# An antibody against a Blochmannia BolA-like protein

The surface we are looking at is a stretch of β-sheet, with its neighbouring loops and helices, on a BolA-like protein from Blochmannia. An antibody Fv covers it, with heavy-chain CDR-H3 along a strand and the light-chain loops alongside.

Here is the target: MYADEIKKILSKNLSLQEIYVFVDQDHYKIIVVDQIFVDKSKLEQHKMVYAPITKYIVDNKIHSISIYSFNPQEWKICRKYYIK

And here is the starting antibody: VH: EVQLVESGGGLVQPGGSLRLSCAASGFTFKNFKMNWVRQAPGKGLEWVGEIRSKSKSYTTHYAESVKGRFTISRDDSKNSLYLQMNSLKTEDTAVYYCARFPPGFIYIGGELAKDSPWGQGTTVTVSS VL: DIVMTQTPLSLSVTPGQPASISCKSSQSLLNSFNIELLNWVLQKPGQSPQRLIYEAFQRDSGVPDRFSGSGSGTDFTLKISRVEAEDVGVYYCMQLYKGATFGQGTKLEIK

Predicted structure:
């Protein structure tokens, strides 16, 4: 249920080329791909992704969120390790 | 800045008891699973056990070598992790570390956990 | 319990030469998100352990790119392309799939 909401929020706020959201119980994995991440630190990239969804997460129904952010060139090389 | 500081180590006789403490700062301690790891002199690292957060009911798990003798607890209001060691044996002689082991870059309770900090360790010597 | 087995247990390397450490787990470390829950930890002489690699191949912040991790399932490798004097210490693989378990350690020395 929350996975689709997260995808919608990220699409609306960041205009990302690719978004993947996976859920296992109360744990979430978010993968995002966009040119906007070029020349940014991983910390900066993760903050950009987390900021629009922070307001949406108001209780303890989401225990953890793992964020994986890539520019398109990085993704070309590493996609095989994250998506099967 | 994330810090973990162990204390309470010392010299104790076999069969004795000792309580170790770990003071945590720089992160929201209550949201994280915490671990104890030990290292006997000249030996490798050995996981002792874990205690999960309140949201996971403070569930504990122990290595077989300490099960029944050691108890892990925490006080989230004091940002403190504890290890109660009873029926100590000479093979329990080690440096004891507290540690946090989040996988990678992960948000837990809305907080980024990018580090996997270890304390400096506290030495326990079990000897006659 | 998940058993972690490292080879070799000791490694003596000429500066500038490569080094390779193998780690095998008694069961798969792949979680439901297809993430390998395998870390590499370095303990330098007289220091607390510190994480080098997480998720089998991700370098921690500040770790030089001469360190690389690889492998999947049960077989993992840490490679150092050119060993330097500051690399001395004991390297541990560590699983985080269920609790935590360390390999025996590999002592790296400069000869």
């Amino acid at each position: 249920m929350y996975a689709d909401e997260i995808k919608k929020i990220l699409s609306k706020n960041l205009s990302l080329q690719e978004i993947y959201v996976f859920v296992d119980q109360d744990h979430y994995k978010i993968i995002v791909v966009d040119q906007i991440f070029v020349d940014k630190s991983k910390l900066e990239q993760h903050k950009m992704v987390y900021a629009p969804i922070t307001k949406y997460i108001v209780d303890n129904k989401i225990h953890s969120i793992s964020i994986y952010s890539f520019n398109p060139q990085e993704w070309k090389i590493c996609r095989k390790y994250y998506i099967k | 800045e994330v810090q973990l500081v162990e204390s309470g180590g010392g010299l104790v006789q076999p069969g004795g008891s000792l309580r170790l403490s770990c003071a945590a700062s720089g992160f929201t301690f209550k949201n994280f699973k915490m671990n104890w790891v030990r290292q006997a002199p000249g030996k490798g690292l050995e996981w002792v056990g874990e205690i999960r957060s309140k949201s996971k009911s403070y569930t504990t798990h122990y290595a077989e070598s300490v099960k029944g003798r050691f108890t892990i607890s925490r006080d989230d209001s004091k940002n403190s992790l504890y290890l109660q060691m009873n029926s100590l044996k000479t093979e329990d002689t080690a440096v004891y570390y507290c540690a946090r082991f989040p996988p990678g870059f992960i948000y837990i309770g809305g907080e980024l956990a990018k580090d996997s900090p270890w304390g400096q360790g506290t030495t326990v010597t079990v000897s006659s | 319990d998940i058993v972690m087995t490292q080879t070799p247990l000791s490694l003596s390397v000429t500066p500038g030469q490569p080094a390779s450490i193998s780690c095998k787990s008694s069961q798969s470390l792949l979680n439901s998100f297809n993430i390998e829950l395998l870390n590499w930890v370095l303990q330098k002489p007289g220091q607390s352990p510190q994480r080098l690699i997480y998720e089998a191949f991700q370098r921690d912040s500040g770790v030089p790119d001469r360190f690389s991790g690889s492998g999947s399932g049960t077989d993992f490798t840490l490679k150092i392309s050119r060993v330097e004097a500051e690399d001395v210490g004991v390297y541990y693989c560590m699983q985080l799939y269920k609790g935590a378990t360390f390999g025996q350690g590999t002592k790296l020395e400069i000869k």

Numbering is sequential along each chain. Every structure and every shift in binding is computed, not measured.

## The heavy-chain loops and CDR-L1

We begin with heavy-chain S to R at position 55. Should this change be made, recognition of the target is predicted to improve. In CDR-H2, serine only grazes target H63. Arginine reaches further, forming a salt bridge with target D26 and hydrogen bonds with H27 and H63. Heavy-chain K56 gives up its contacts there, so arginine seems better placed to serve this polar patch. This mutant becomes the current lead.

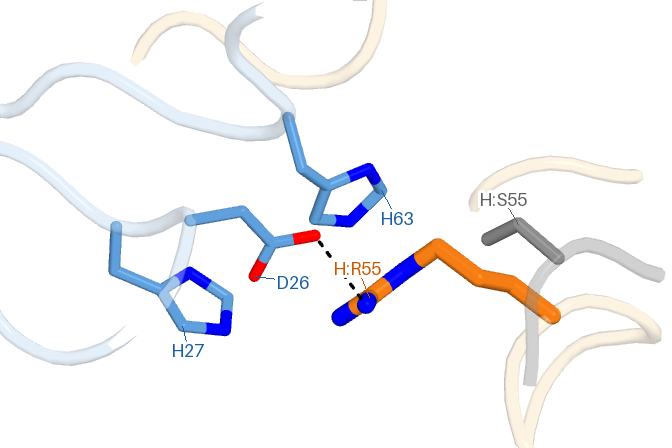
Heavy-chain S (gray) to R (orange) at position 55, with target D26, H27 and H63 in blue. These views use one predicted model apiece and draw its polar contacts as dashes; the description keeps to bonds found in a majority of the models.

Next come heavy-chain F to M at position 105 and Y to M at 107, with light-chain I to M at 35. This mutant is predicted to underperform the current lead badly. Heavy-chain F105 rests against target K42 and H46, heavy-chain Y107 against target Y50 and I67, and light-chain I35 against target K29, Y68 and Y82. Flexible methionines may fit less snugly, but the mutant cannot be placed reliably enough to tell.

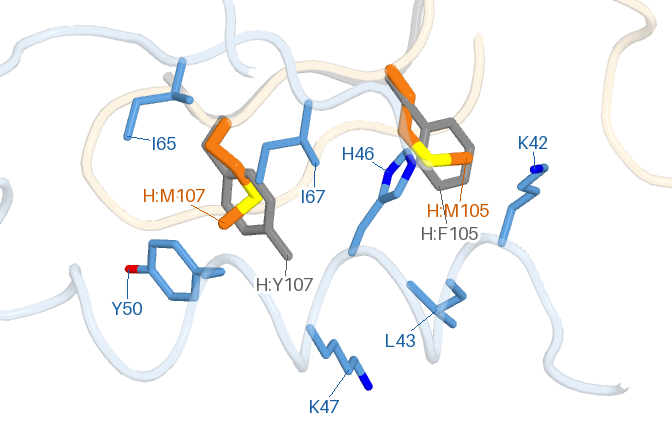
Heavy-chain F to M at 105 and Y to M at 107, near target H46, Y50 and I67.

Now take heavy-chain R to S at position 55, F to G at 105 and Y to W at 107. This mutant is expected to bind less avidly than the current lead. It removes the arginine that pairs with target D26 and alters both CDR-H3 aromatics. Its binding geometry is uncertain, and we cannot apportion blame.

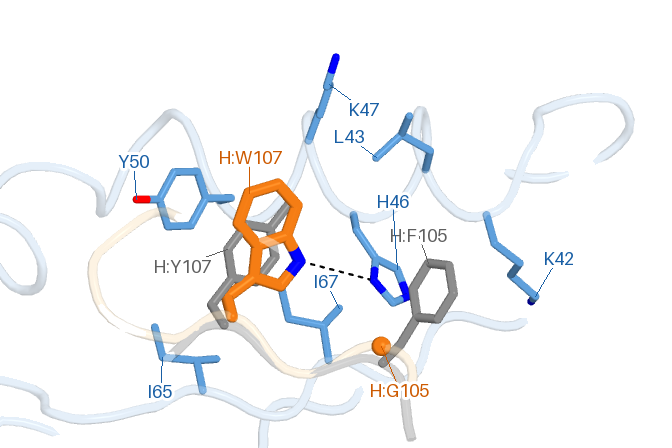
Heavy-chain F to G at 105 and Y to W at 107, near target H46, Y50 and I67.

The model says heavy-chain K to D at position 114, with light-chain F to L at 33, leaves the interface about as strong. The lysine skims target L43, while the aspartate finds no lasting partner. Leucine keeps most of phenylalanine's contacts around target D24 and H27, including the backbone hydrogen bond to K29, which may explain the tie. We keep the current lead.

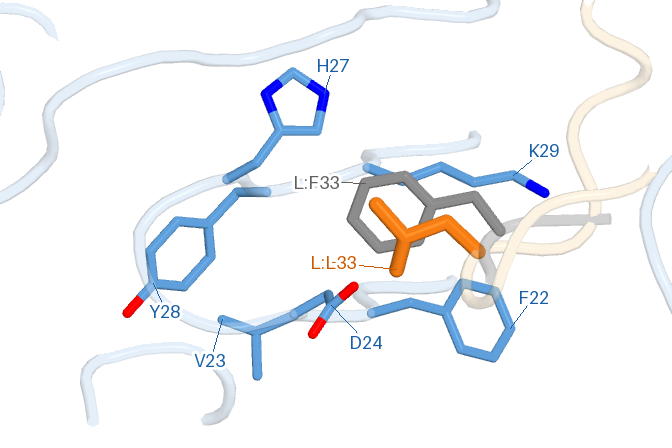
Light-chain F to L at 33, near target F22, D24, H27 and K29.

Swapping in heavy-chain G to L at position 104 and Y to I at 107 is predicted to leave a far weaker binder. The glycine has no stable contact, whereas the tyrosine lies against target Y50 and I67 and pairs its backbone with I65. The loop may struggle to accommodate the new combination, though we have no dependable structure to check.

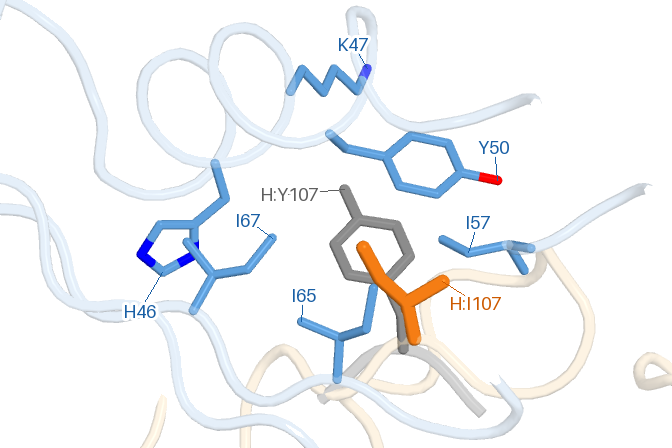
Heavy-chain Y to I at 107, near target Y50, I65 and I67.

Heavy-chain R to S at position 55, with light-chain L to N at 37, makes for a worse predicted binder. The leucine has no regular target partner, so losing arginine's salt bridge and hydrogen bonds is the likelier cause. The modelled complex is too uncertain to confirm that.

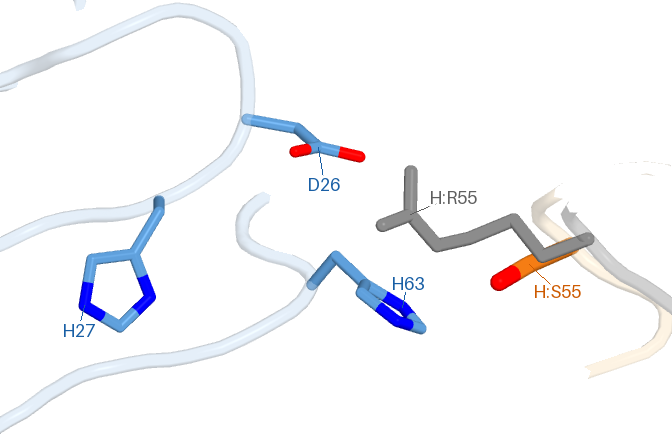
Heavy-chain R to S at 55, near target D26, H27 and H63.

Should we change heavy-chain Y to S at position 107, light-chain F to Y at 33 and light-chain F to H at 57, predicted recognition deteriorates sharply. The original rings cover, respectively, target Y50 and I67, the stretch around D24, and Y81 and Y82. Each replacement is more polar or smaller, so hydrophobic contact may suffer, but no trustworthy arrangement emerges.

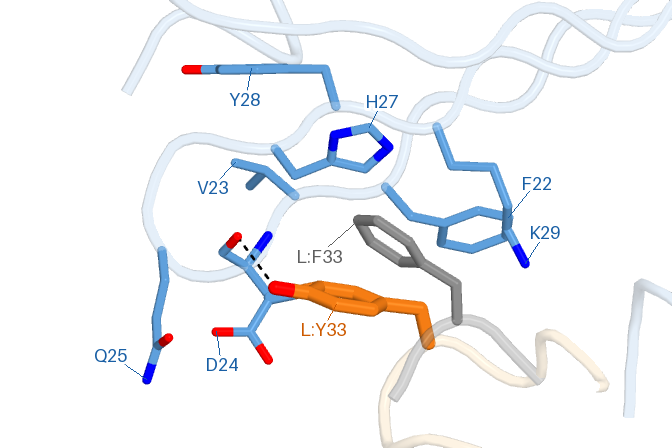
Light-chain F to Y at 33, near target F22, D24, H27 and K29.

## CDR-H3 between strand and helix

The mutant with heavy-chain F to G at position 105 and Y to I at 107 is predicted to outbind the current lead. Where phenylalanine leans on target K42 and H46, glycine makes a backbone-to-backbone hydrogen bond with I67. Isoleucine retains tyrosine's contacts and adds hydrophobic contact with target I57 and I65.

We have seen each change in a losing mutant, so context matters. Perhaps glycine lets the loop settle along the strand, where isoleucine can then fit. We carry both forward.

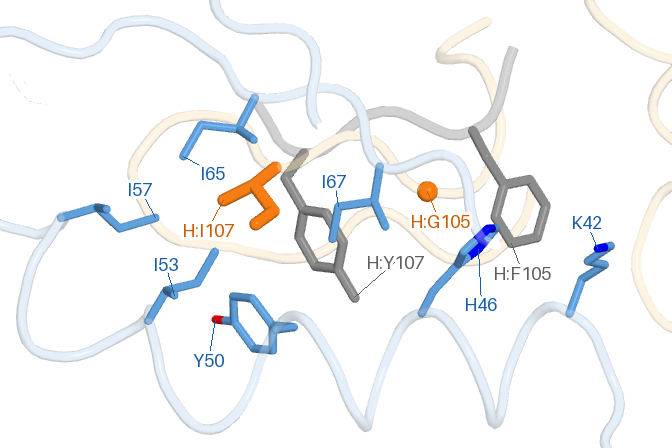
Heavy-chain F to G at 105 and Y to I at 107, near target Y50, I57, I65 and I67.

With heavy-chain K to D at position 114 alone, the antibody is expected to bind more avidly than the current lead. In the altered loop, the lysine sits near target K47, positive against positive. Aspartate removes that repulsion, touches target L43 and hydrogen-bonds to H46. The earlier lead lacks this close pairing of charges, which may be why the previous mutant with this change only ties. We keep the aspartate.

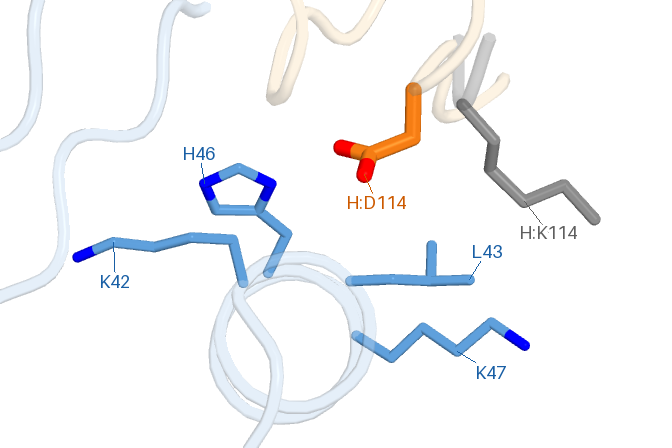
Heavy-chain K to D at 114, near target L43, H46 and K47.

## Around CDR-L2

The model says heavy-chain G to L at position 104, with light-chain Q to L at 58, strengthens the interface. Light-chain L58 trades glutamine's hydrogen bond to target Y82 for contact with Y68, a suitable partner for a nonpolar side chain. Heavy-chain L104 brushes target K42, H46 and I67, where glycine brushes only H46. Either change could be responsible, and both stay.

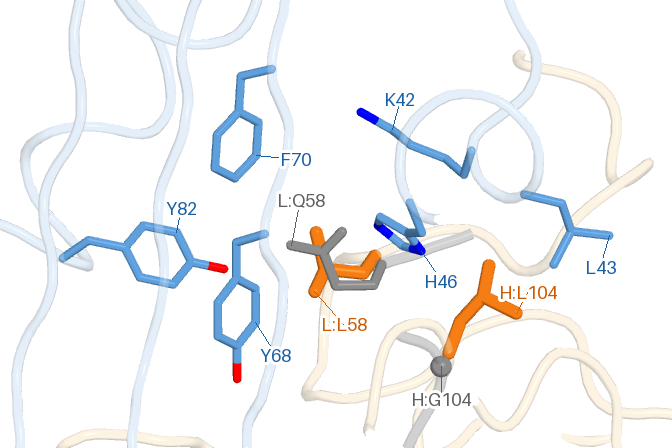
Light-chain Q to L at 58 and heavy-chain G to L at 104, near target H46, Y68 and Y82.

Swapping in light-chain E to T at position 36 and A to V at 56 is predicted to leave a weaker binder. Neither position holds a consistent target contact before or after, so the contacts do not explain this result.

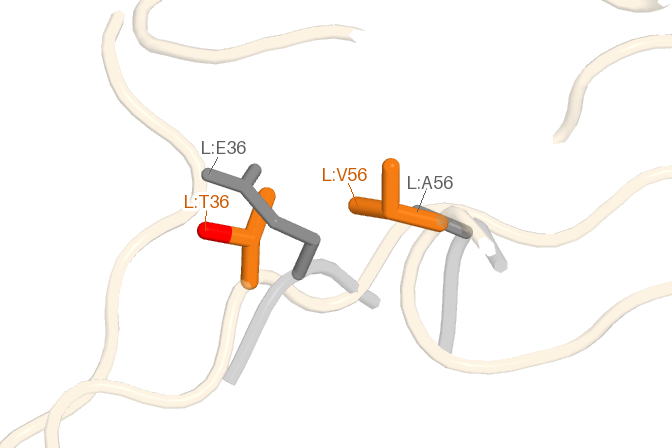
Light-chain E to T at 36 and A to V at 56, with no target residue close enough to draw.

Light-chain A to V at position 56, now with L to M at 58, makes for a worse binder in the prediction. Leucine's contact with target Y68 gives way to methionine's glancing approach to K42 and Y82. That loss may matter, but the valine, still away from the target, appears in both weaker mutants. We adopt neither.

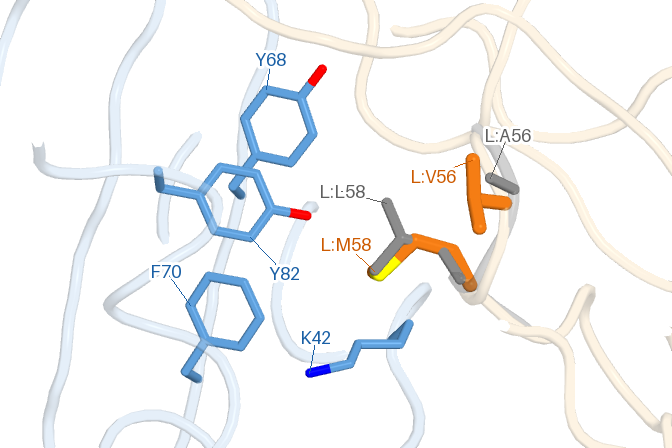
Light-chain A to V at 56 and L to M at 58, near target K42, Y68, F70 and Y82.

## Across both chains

Should we change heavy-chain K to S at position 30, light-chain F to N at 33 and light-chain F to P at 57, recognition is expected to improve. Heavy-chain position 30 stays out of the interface. Asparagine sheds the ring's contacts with target D24 and H27 but keeps the backbone bond to K29. Proline still meets target C78 and Y81, though no longer Y82. Meanwhile, light-chain L58 reaches target F70, and the backbone of light-chain G71 bonds to target Y81. The light chain may be seating itself better, and we carry all three changes forward.

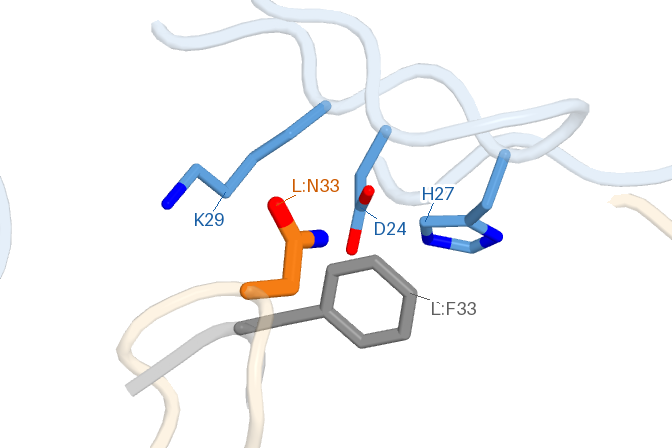
Light-chain F to N at 33, near target D24, H27 and K29.

The mutant with heavy-chain L to G at position 104 and I to F at 107 is predicted to fall far short of the current lead. Glycine loses leucine's faint touches on target K42 and H46. Phenylalanine keeps the backbone bond to target I65 but no longer nestles against that residue, and heavy-chain G105 and L112 lose hold of target H46. The ring may displace the loop, although we cannot separate the changes.

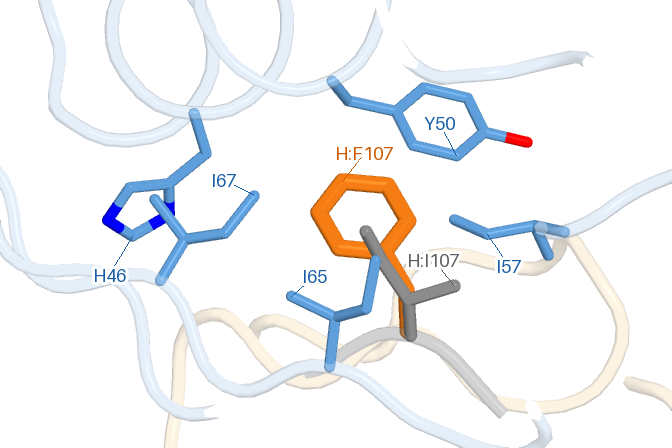
Heavy-chain I to F at 107, near target H46, Y50, I65 and I67.

With light-chain N to R at position 33 and N to D at 34, the antibody is expected to bind less avidly than the current lead. Arginine keeps the backbone bond to target K29, touches H27 and adds a salt bridge with D24. Position 34 remains on the fringe, near target Y81. These apparent gains leave the decline unexplained.

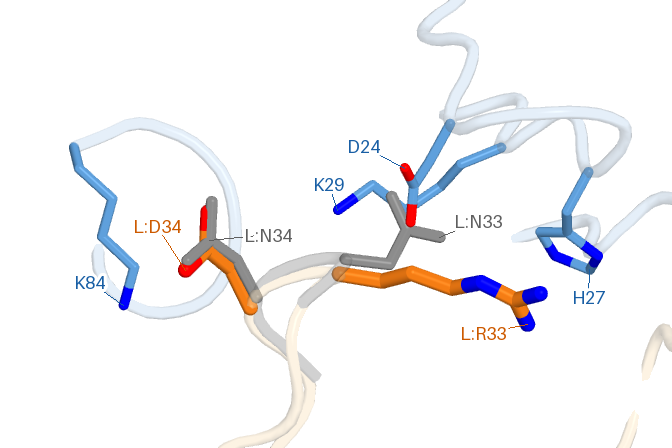
Light-chain N to R at 33 and N to D at 34, near target D24, H27, K29 and K84.

## The whole interface

Our best design carries heavy-chain S30, R55, L104, G105, I107 and D114, with light-chain N33, P57 and L58. It is predicted to bind far better than the starting antibody, and its interface is modelled with confidence.

Here is its sequence: VH: EVQLVESGGGLVQPGGSLRLSCAASGFTFSNFKMNWVRQAPGKGLEWVGEIRSKRKSYTTHYAESVKGRFTISRDDSKNSLYLQMNSLKTEDTAVYYCARFPPLGIIIGGELADDSPWGQGTTVTVSS VL: DIVMTQTPLSLSVTPGQPASISCKSSQSLLNSNNIELLNWVLQKPGQSPQRLIYEAPLRDSGVPDRFSGSGSGTDFTLKISRVEAEDVGVYYCMQLYKGATFGQGTKLEIK

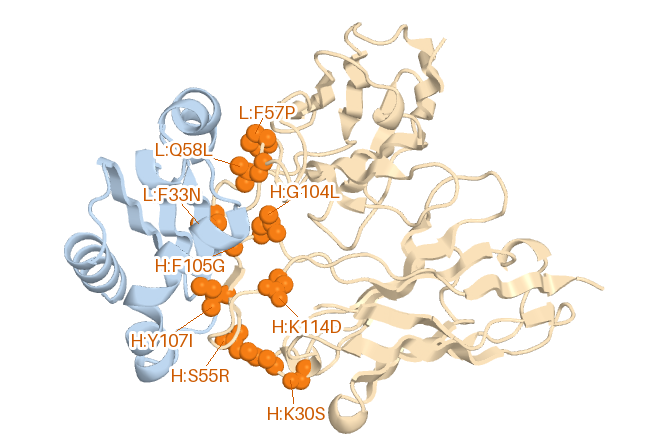
The final complex, with the target pale blue, the antibody pale orange and the changed side chains as orange spheres.

So what does this target want? The predictions favor a CDR-H3 whose backbone, at heavy-chain G105, I107 and G109, pairs with target I67, I65 and H63. They favor glycine at 105 together with branched, hydrophobic isoleucine at 107. Heavy-chain 55 does best with arginine facing target D26. At heavy-chain 114, aspartate beats lysine, perhaps by avoiding repulsion, since it is not among the final design's main contacts.

On the light chain, the predictions favor nonpolar P57 and L58 against target Y81, Y68 and F70, and a backbone bond from position 33 to target K29, which needs no aromatic ring. They discourage positive charge beside target K47, and combinations that put M, S, W or F at heavy-chain 107 or valine at light-chain 56.